Scientist: The target is the bacterial hydrogenase maturation factor HypC: MCLAIPGKIVEFEEKNGIRIGKVDFGGVTRQVFLDFVPEARVDDFVLVHVGFAISRLDEAEAERTYRALESMGVLDEEPGGGPGPEPDPTR

The starting nanobody, numbered sequentially rather than by an antibody scheme, is: QVQLVESGGGLVQPGGSLRLSCVASGFSDSYSNFYIMGWFRQAPGKEREGLSKIVIGYGDLTSYSDSVKGRFTISRDNAKNTVYLQMNSLKPEDTAVYYCARLDIEDIPENPYPYWGQGTQVTVSS

This is the structural model for those sequences.
């Protein structure tokens, strides 16, 4: 299971009763299920886990989260390819 | 072969309660253990409305539309094959056919909510 990654909502649509956003993760975009963050709007930042957003972040929170992930080295590898299914809690 | 079956609908007076059930069957081990179940409704002449959703396989995240928040509660049993919608303080405007649906998370870009039940009628009238 990958870490939750911050991204910015660039487009939003509702389709078949589902809120789906196009989320930018530093130049790479993905479609993301937004129904569990009903307050999220275009230009908001969200934390994304395995295709769905779990929370909204303000810009400062998103920047801090991104820098923390960079410092751990998880963003320098393949996208979504962080530590194995059981992350190391102390390293 | 896969099937979602809603039950628990019927006629109820304003202010009353109903509990809807959605039983899933035929989802073998080849289907994801990580998915979303949702409740929707459609009244005559209106678009289908999403009411409540729950993530299965990742915590217990739930969502509710503003029209039902505080009155309706989504839940599931320990077997994970049945999802419920407890509907309280029912109003005439809640009259509709109610559907459950399933979305495997891996299908979001390609096939949102490919699995739907046939629906159960809820009528709120004195």
């Amino acid at each position: 299971m990958c870490l939750a990654i911050p991204g910015k909502i660039v487009e939003f649509e509702e389709k078949n009763g589902i809120r789906i956003g196009k989320v930018d993760f530093g130049g790479v975009t993905r479609q993301v299920f937004l129904d569990f963050v009903p307050e999220a709007r275009v230009d908001d930042f969200v934390l994304v886990h395995v295709g769905f957003a779990i929370s909204r972040l303000d810009e400062a929170e998103a920047e801090r989260t991104y820098r923390a992930l960079e410092s751990m080295g998880v963003l320098d590898e393949e996208p979504g390819g962080g530590p194995g299914p059981e992350p190391d809690p102390t390293r | 072969q896969v099937q979602l079956v809603e039950s628990g609908g019927g006629l109820v007076q304003p202010g009353g309660s109903l509990r809807l059930s959605c039983v899933a069957s035929g989802f073998s081990d080849s289907y994801s253990n990580f998915y979303i179940m949702g409740w929707f409704r459609q009244a005559p002449g209106k678009e289908r409305e999403g009411l409540s959703k729950i993530v299965i396989g990742y915590g217990d995240l739930t969502s509710y539309s503003d029209s039902v928040k505080g009155r309706f509660t989504i839940s599931r049993d320990n077997a994970k094959n049945t999802v419920y919608l407890q509907m309280n303080s029912l109003k005439p405007e809640d009259t509709a056919v109610y559907y459950c649906a399933r979305l495997d998370i891996e299908d979001i870009p390609e096939n949102p909510y490919p699995y739907w039940g046939q629906g159960t009628q809820v009528t709120v009238s004195s």

Where do they meet?

Colleague: On a largely hydrophobic patch of HypC strands and loops, including Ile18, Phe33, Phe36, Val50 and Phe52, with polar Gln31, Asp35 and His49 alongside. All three binder CDRs and some framework residues take part. Every structure and binding effect here comes from computation, not experiment.

Scientist: What about p.Tyr58Lys with p.Tyr113Ile in the binder?

Colleague: Tyr58 in CDR2 rests against target His49 and Phe52, and Tyr113 in CDR3 against target Ile18. The pair gives a large predicted loss. No reliable pose emerges, and neither replacement can be blamed alone.

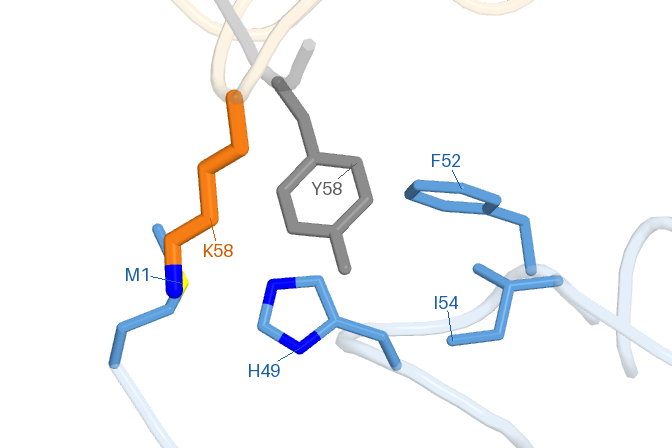
Replacement p.Tyr58Lys is overlaid on the earlier pose, with the old side chain gray, the new one orange, and target residues including His49 and Phe52 blue. Each close-up shows one of several predicted models, with close polar atoms joined by dashes; the description keeps to bonds found in a majority of the models.

Scientist: And p.Tyr58Trp with p.Pro112Gly?

Colleague: This changes the same tyrosine and a CDR3 proline that grazes target Ile18. Predicted binding is greatly reduced, with no dependable placement. Tryptophan may be too bulky, or glycine may loosen the loop.

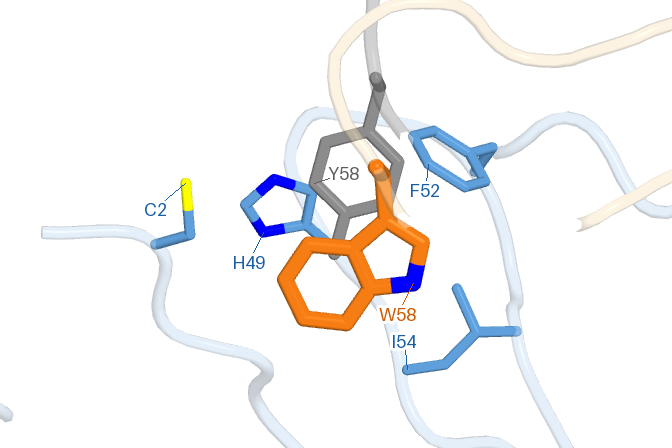
Replacement p.Tyr58Trp is shown with target His49, Phe52 and Ile54.

Scientist: How does p.Ile36Val with p.Lys53Arg fare?

Colleague: Ile36 in CDR1 contacts target Phe33 and Phe36. Lys53 in CDR2 forms a salt bridge with target Asp35, hydrogen-bonds to the target's Gly17 backbone and leans on its Phe36. The modelled interface deteriorates sharply, leaving the pose uncertain. Either replacement could disturb a close fit.

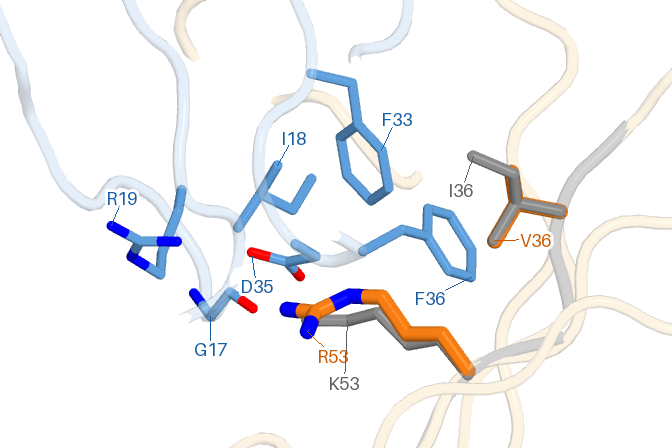
Replacements p.Ile36Val and p.Lys53Arg are overlaid on the earlier pose beside target Gly17, Phe33, Asp35 and Phe36.

Scientist: What happens with p.Ile54Arg and p.Tyr58Arg?

Colleague: Binder Ile54 in CDR2 only brushes target Phe36, while Tyr58 has its His49 and Phe52 contacts on the target. Predicted binding is essentially unchanged, so the start remains the running best. Arg54 stays marginal, Arg58 hydrogen-bonds to target His49, and binder Tyr113 reaches target Phe33. These contacts may offset the lost ring.

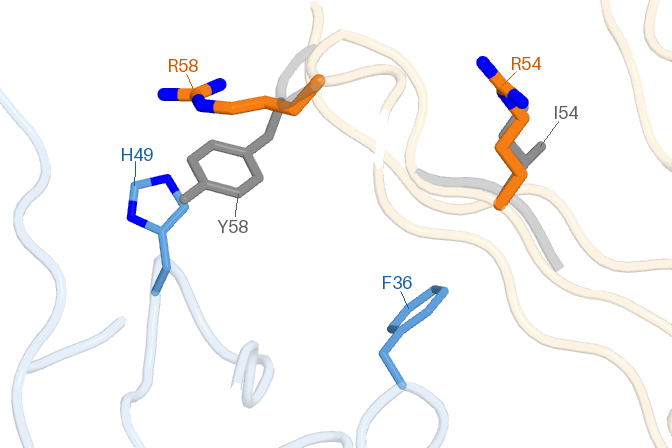
Replacements p.Ile54Arg and p.Tyr58Arg appear with target Phe36 and His49, the old binder overlaid on the new pose.

Scientist: And p.Ile54Phe with p.Tyr58Gln, at those same positions?

Colleague: That mutant is computed to be strongly unfavorable and cannot be placed reliably. Perhaps glutamine substitutes for neither tyrosine's packing nor arginine's reach, though the new phenylalanine could also be responsible.

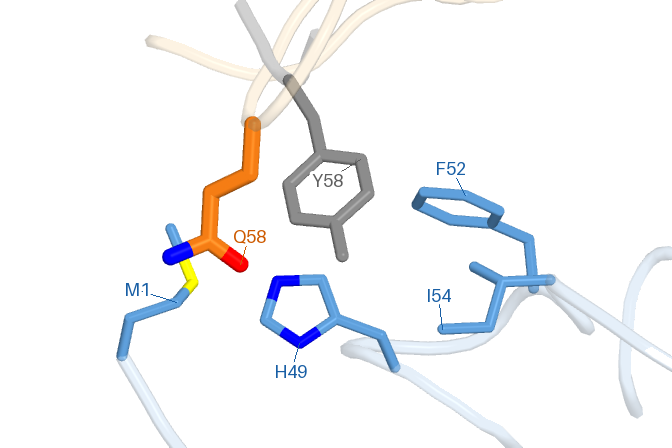
Replacement p.Tyr58Gln is overlaid on the earlier pose near target His49, Phe52 and Ile54.

Scientist: What about p.Leu103Ala with p.Tyr113Phe?

Colleague: In CDR3, Leu103 touches target Phe33 and Tyr113 touches target Ile18. There is a predicted gain, and this becomes the running best. Ala103 keeps its contact, while Phe113 meets both target residues. Binder Pro112 also gains target Phe33, and binder Ile108 gains target Ile20 and Gln31. Trimming both side chains may let the loop settle closer, but their shares are unresolved.

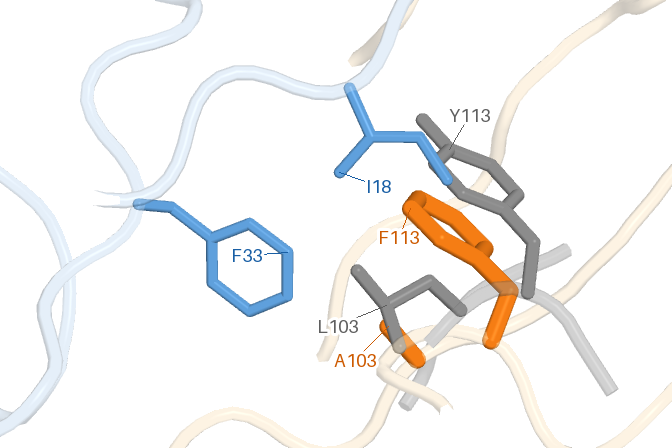
Replacements p.Leu103Ala and p.Tyr113Phe are shown with target Ile18 and Phe33.

Scientist: On that background, what does p.Val55Leu do?

Colleague: Val55 in CDR2 sits against target Phe36 and Phe52. The replacement is predicted to impair binding. Leucine keeps both contacts, but binder Leu61 loses target Phe52, and binder Ile108 loses target Gln31 and Val32. The added bulk probably shifts the binder.

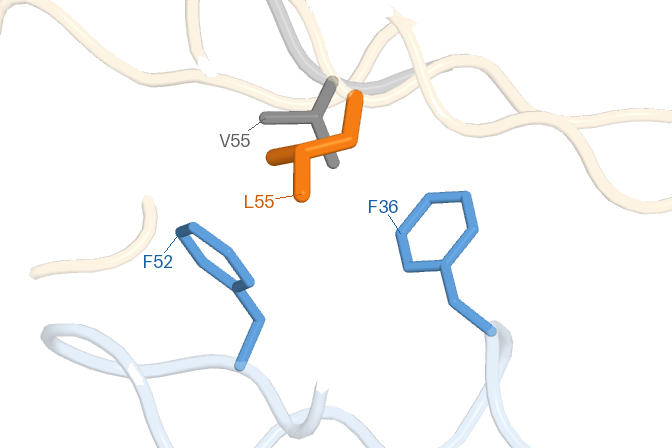
Replacement p.Val55Leu appears beside target Phe36 and Phe52.

Scientist: And p.Tyr58Thr with p.Thr62Ser?

Colleague: Tyr58 now touches target Ile54 as well as His49 and Phe52, while Thr62 in CDR2 skims target Phe36. The predicted loss is large, with no trustworthy pose. Threonine may be too short to replace tyrosine, although its effect isn't isolated.

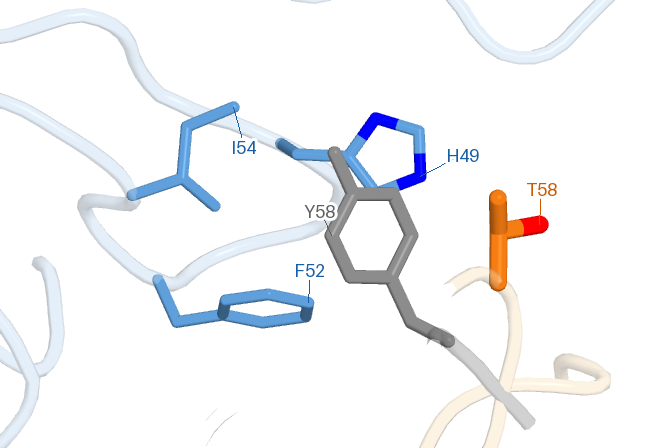
Replacement p.Tyr58Thr is shown with target His49, Phe52 and Ile54.

Scientist: How about p.Leu61Phe with p.Ile108Val?

Colleague: Leu61 in CDR2 lies against target Phe36, Phe52 and Ile54, and Ile108 in CDR3 against target Ile20, Gln31, Val32 and Phe33. Predicted binding is severely reduced, and the arrangement is unresolved. Crowding by the new ring is one possibility.

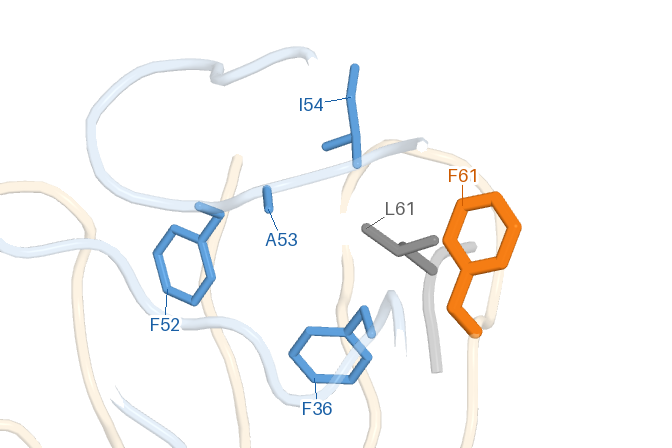
Replacement p.Leu61Phe appears with target Phe36, Phe52 and Ile54.

Scientist: What follows from p.Tyr58Leu with p.Phe113Leu?

Colleague: The first ring covers target His49, Phe52 and Ile54, the second target Ile18 and Phe33. The modelled interface deteriorates greatly, without a credible pose. Hydrophobicity alone seems insufficient at one or both positions.

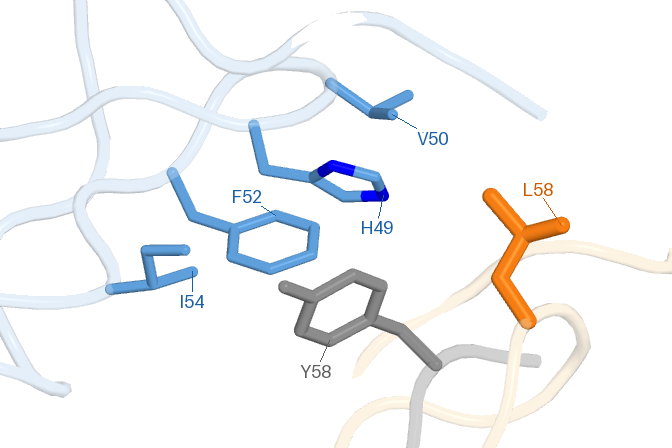
Replacement p.Tyr58Leu is shown near target His49, Val50, Phe52 and Ile54.

Scientist: And p.Lys53Arg by itself?

Colleague: Lys53 still links target Asp35 and the Gly17 backbone. The replacement is computed to be highly unfavorable, and no reliable contacts can be read. Arginine keeps the charge, so the size and geometry of lysine's tip probably matter.

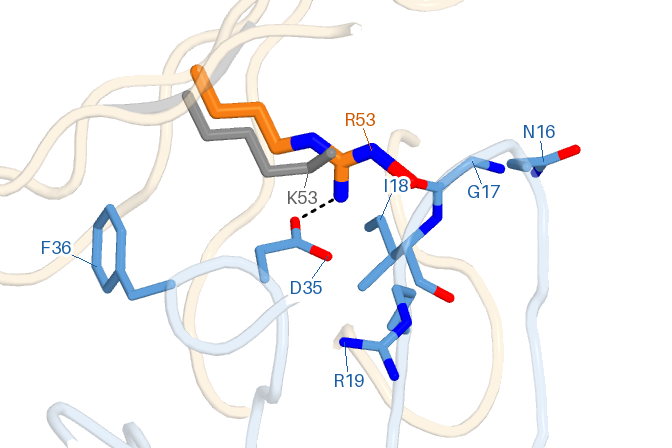
Replacement p.Lys53Arg appears with target Gly17, Asp35 and Phe36.

Scientist: What about p.Ile36Ala alone?

Colleague: Ile36 spans target Phe33 and Phe36. Shortening it brings a large predicted loss and an uncertain pose. Alanine likely leaves a gap against those rings.

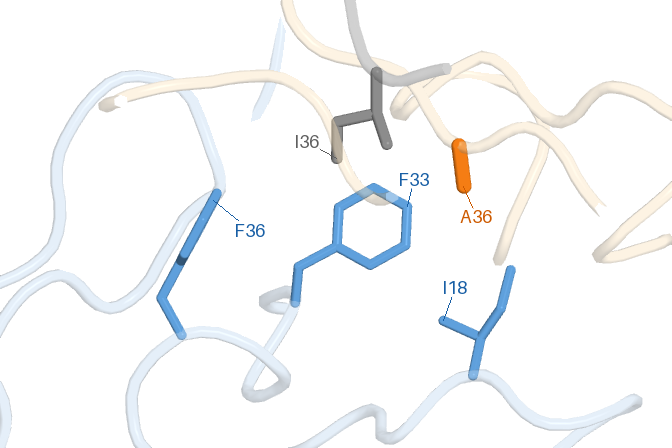
Replacement p.Ile36Ala is shown with target Ile18, Phe33 and Phe36.

Scientist: And p.Ile54Asn with p.Ala103Ile?

Colleague: Binder Ile54 grazes target Phe36, and Ala103 touches target Phe33. Predicted binding is reduced. Both contacts persist, while binder Ile108 trades target Val32 for Gly51. Position 103 may prefer a small residue, but the contacts don't clearly explain the result.

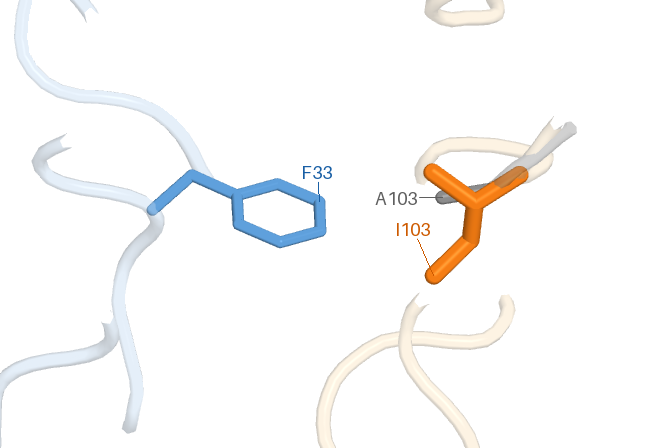
Replacement p.Ala103Ile appears beside target Phe33.

Scientist: How does p.Ile105Thr with p.Ile108Val fare?

Colleague: Ile105 in CDR3 contacts target Phe33, Val50 and Phe52, and Ile108 lies along target Ile20 and Gln31 to Phe33. The modelled interface improves, and both replacements join the running best. Thr105 hydrogen-bonds to the target's Val50 backbone and touches its Phe33, Gly51 and Phe52. Val108 contacts target Gln31 and Phe33, and the backbones of binder Val108 and Pro109 hydrogen-bond to that glutamine. These new bonds plausibly explain the pair's advantage. Valine's acceptance here also casts suspicion on p.Leu61Phe in the earlier mutant.

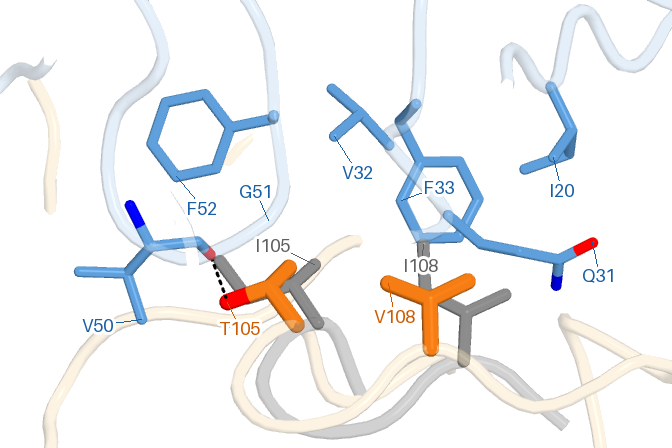
Replacements p.Ile105Thr and p.Ile108Val are shown with target Gln31, Phe33, Val50 and Phe52.

Scientist: What does p.Phe34Glu do?

Colleague: Phe34 in CDR1 now rests on target Cys2, His49 and Val50. Predicted binding is improved, making this the running best. Glu34 lies against target His49 and hydrogen-bonds to it, while binder Leu61 picks up target Ile54. A polar partner seems to suit that histidine better than a nonpolar ring.

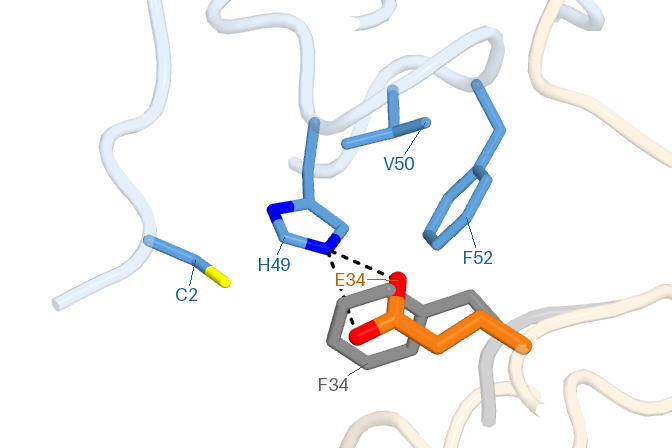
Replacement p.Phe34Glu appears with target Cys2, His49 and Val50.

Scientist: And p.Lys53His with p.Glu106Arg?

Colleague: Lys53 holds its bonds to target Gly17 and Asp35, while Glu106 in CDR3 hardly reaches target Val50. Together they are predicted to impair binding. Arg106 settles against that valine, but His53 retains only target Phe36. Losing the salt bridge and hydrogen bond is the likely cause.

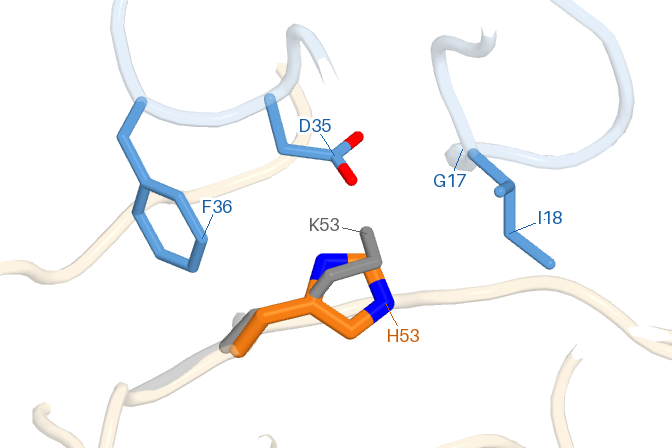
Replacement p.Lys53His is shown with target Gly17, Ile18, Asp35 and Phe36.

Scientist: Which design ranks highest overall?

Colleague: The one carrying p.Phe34Glu, p.Leu103Ala, p.Ile105Thr, p.Ile108Val and p.Tyr113Phe, with a confidently modelled interface and a large predicted gain over the start. Its sequence is: QVQLVESGGGLVQPGGSLRLSCVASGFSDSYSNEYIMGWFRQAPGKEREGLSKIVIGYGDLTSYSDSVKGRFTISRDNAKNTVYLQMNSLKPEDTAVYYCARADTEDVPENPFPYWGQGTQVTVSS

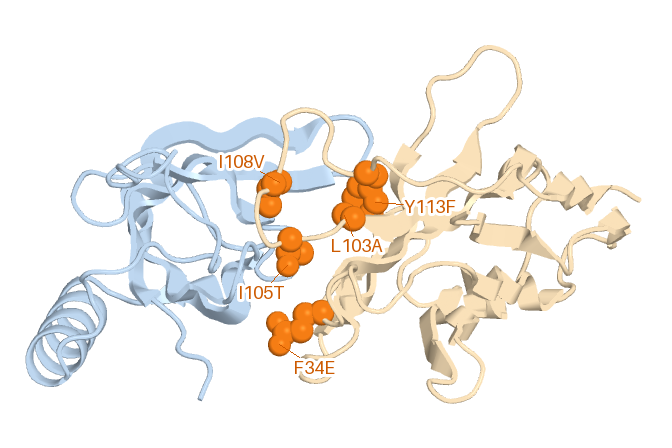
The whole final complex shows the target in pale blue and the binder in pale orange, with side chains differing from the start as orange spheres.

Scientist: So what does this target want from a binder?

Colleague: The predictions favor closely fitted hydrophobic side chains over target Phe33, Phe36 and Phe52, supplied by binder Ile36, Val55 and Leu61. In CDR3, they favor small Ala103 paired with aromatic Phe113, and Thr105 paired with Val108. Around that core, they favor specific polar partners: binder Lys53 for target Asp35 and Gly17, binder Glu34 for target His49, binder Thr105 for the target's Val50 backbone, and the CDR3 backbone for target Gln31.

At binder position 58, they support keeping tyrosine. Only the arginine mutant holds level, though every alternative comes with a second replacement. They argue against shrinking binder Ile36, enlarging Val55 or probably Leu61, and exchanging Lys53, even for another positive charge.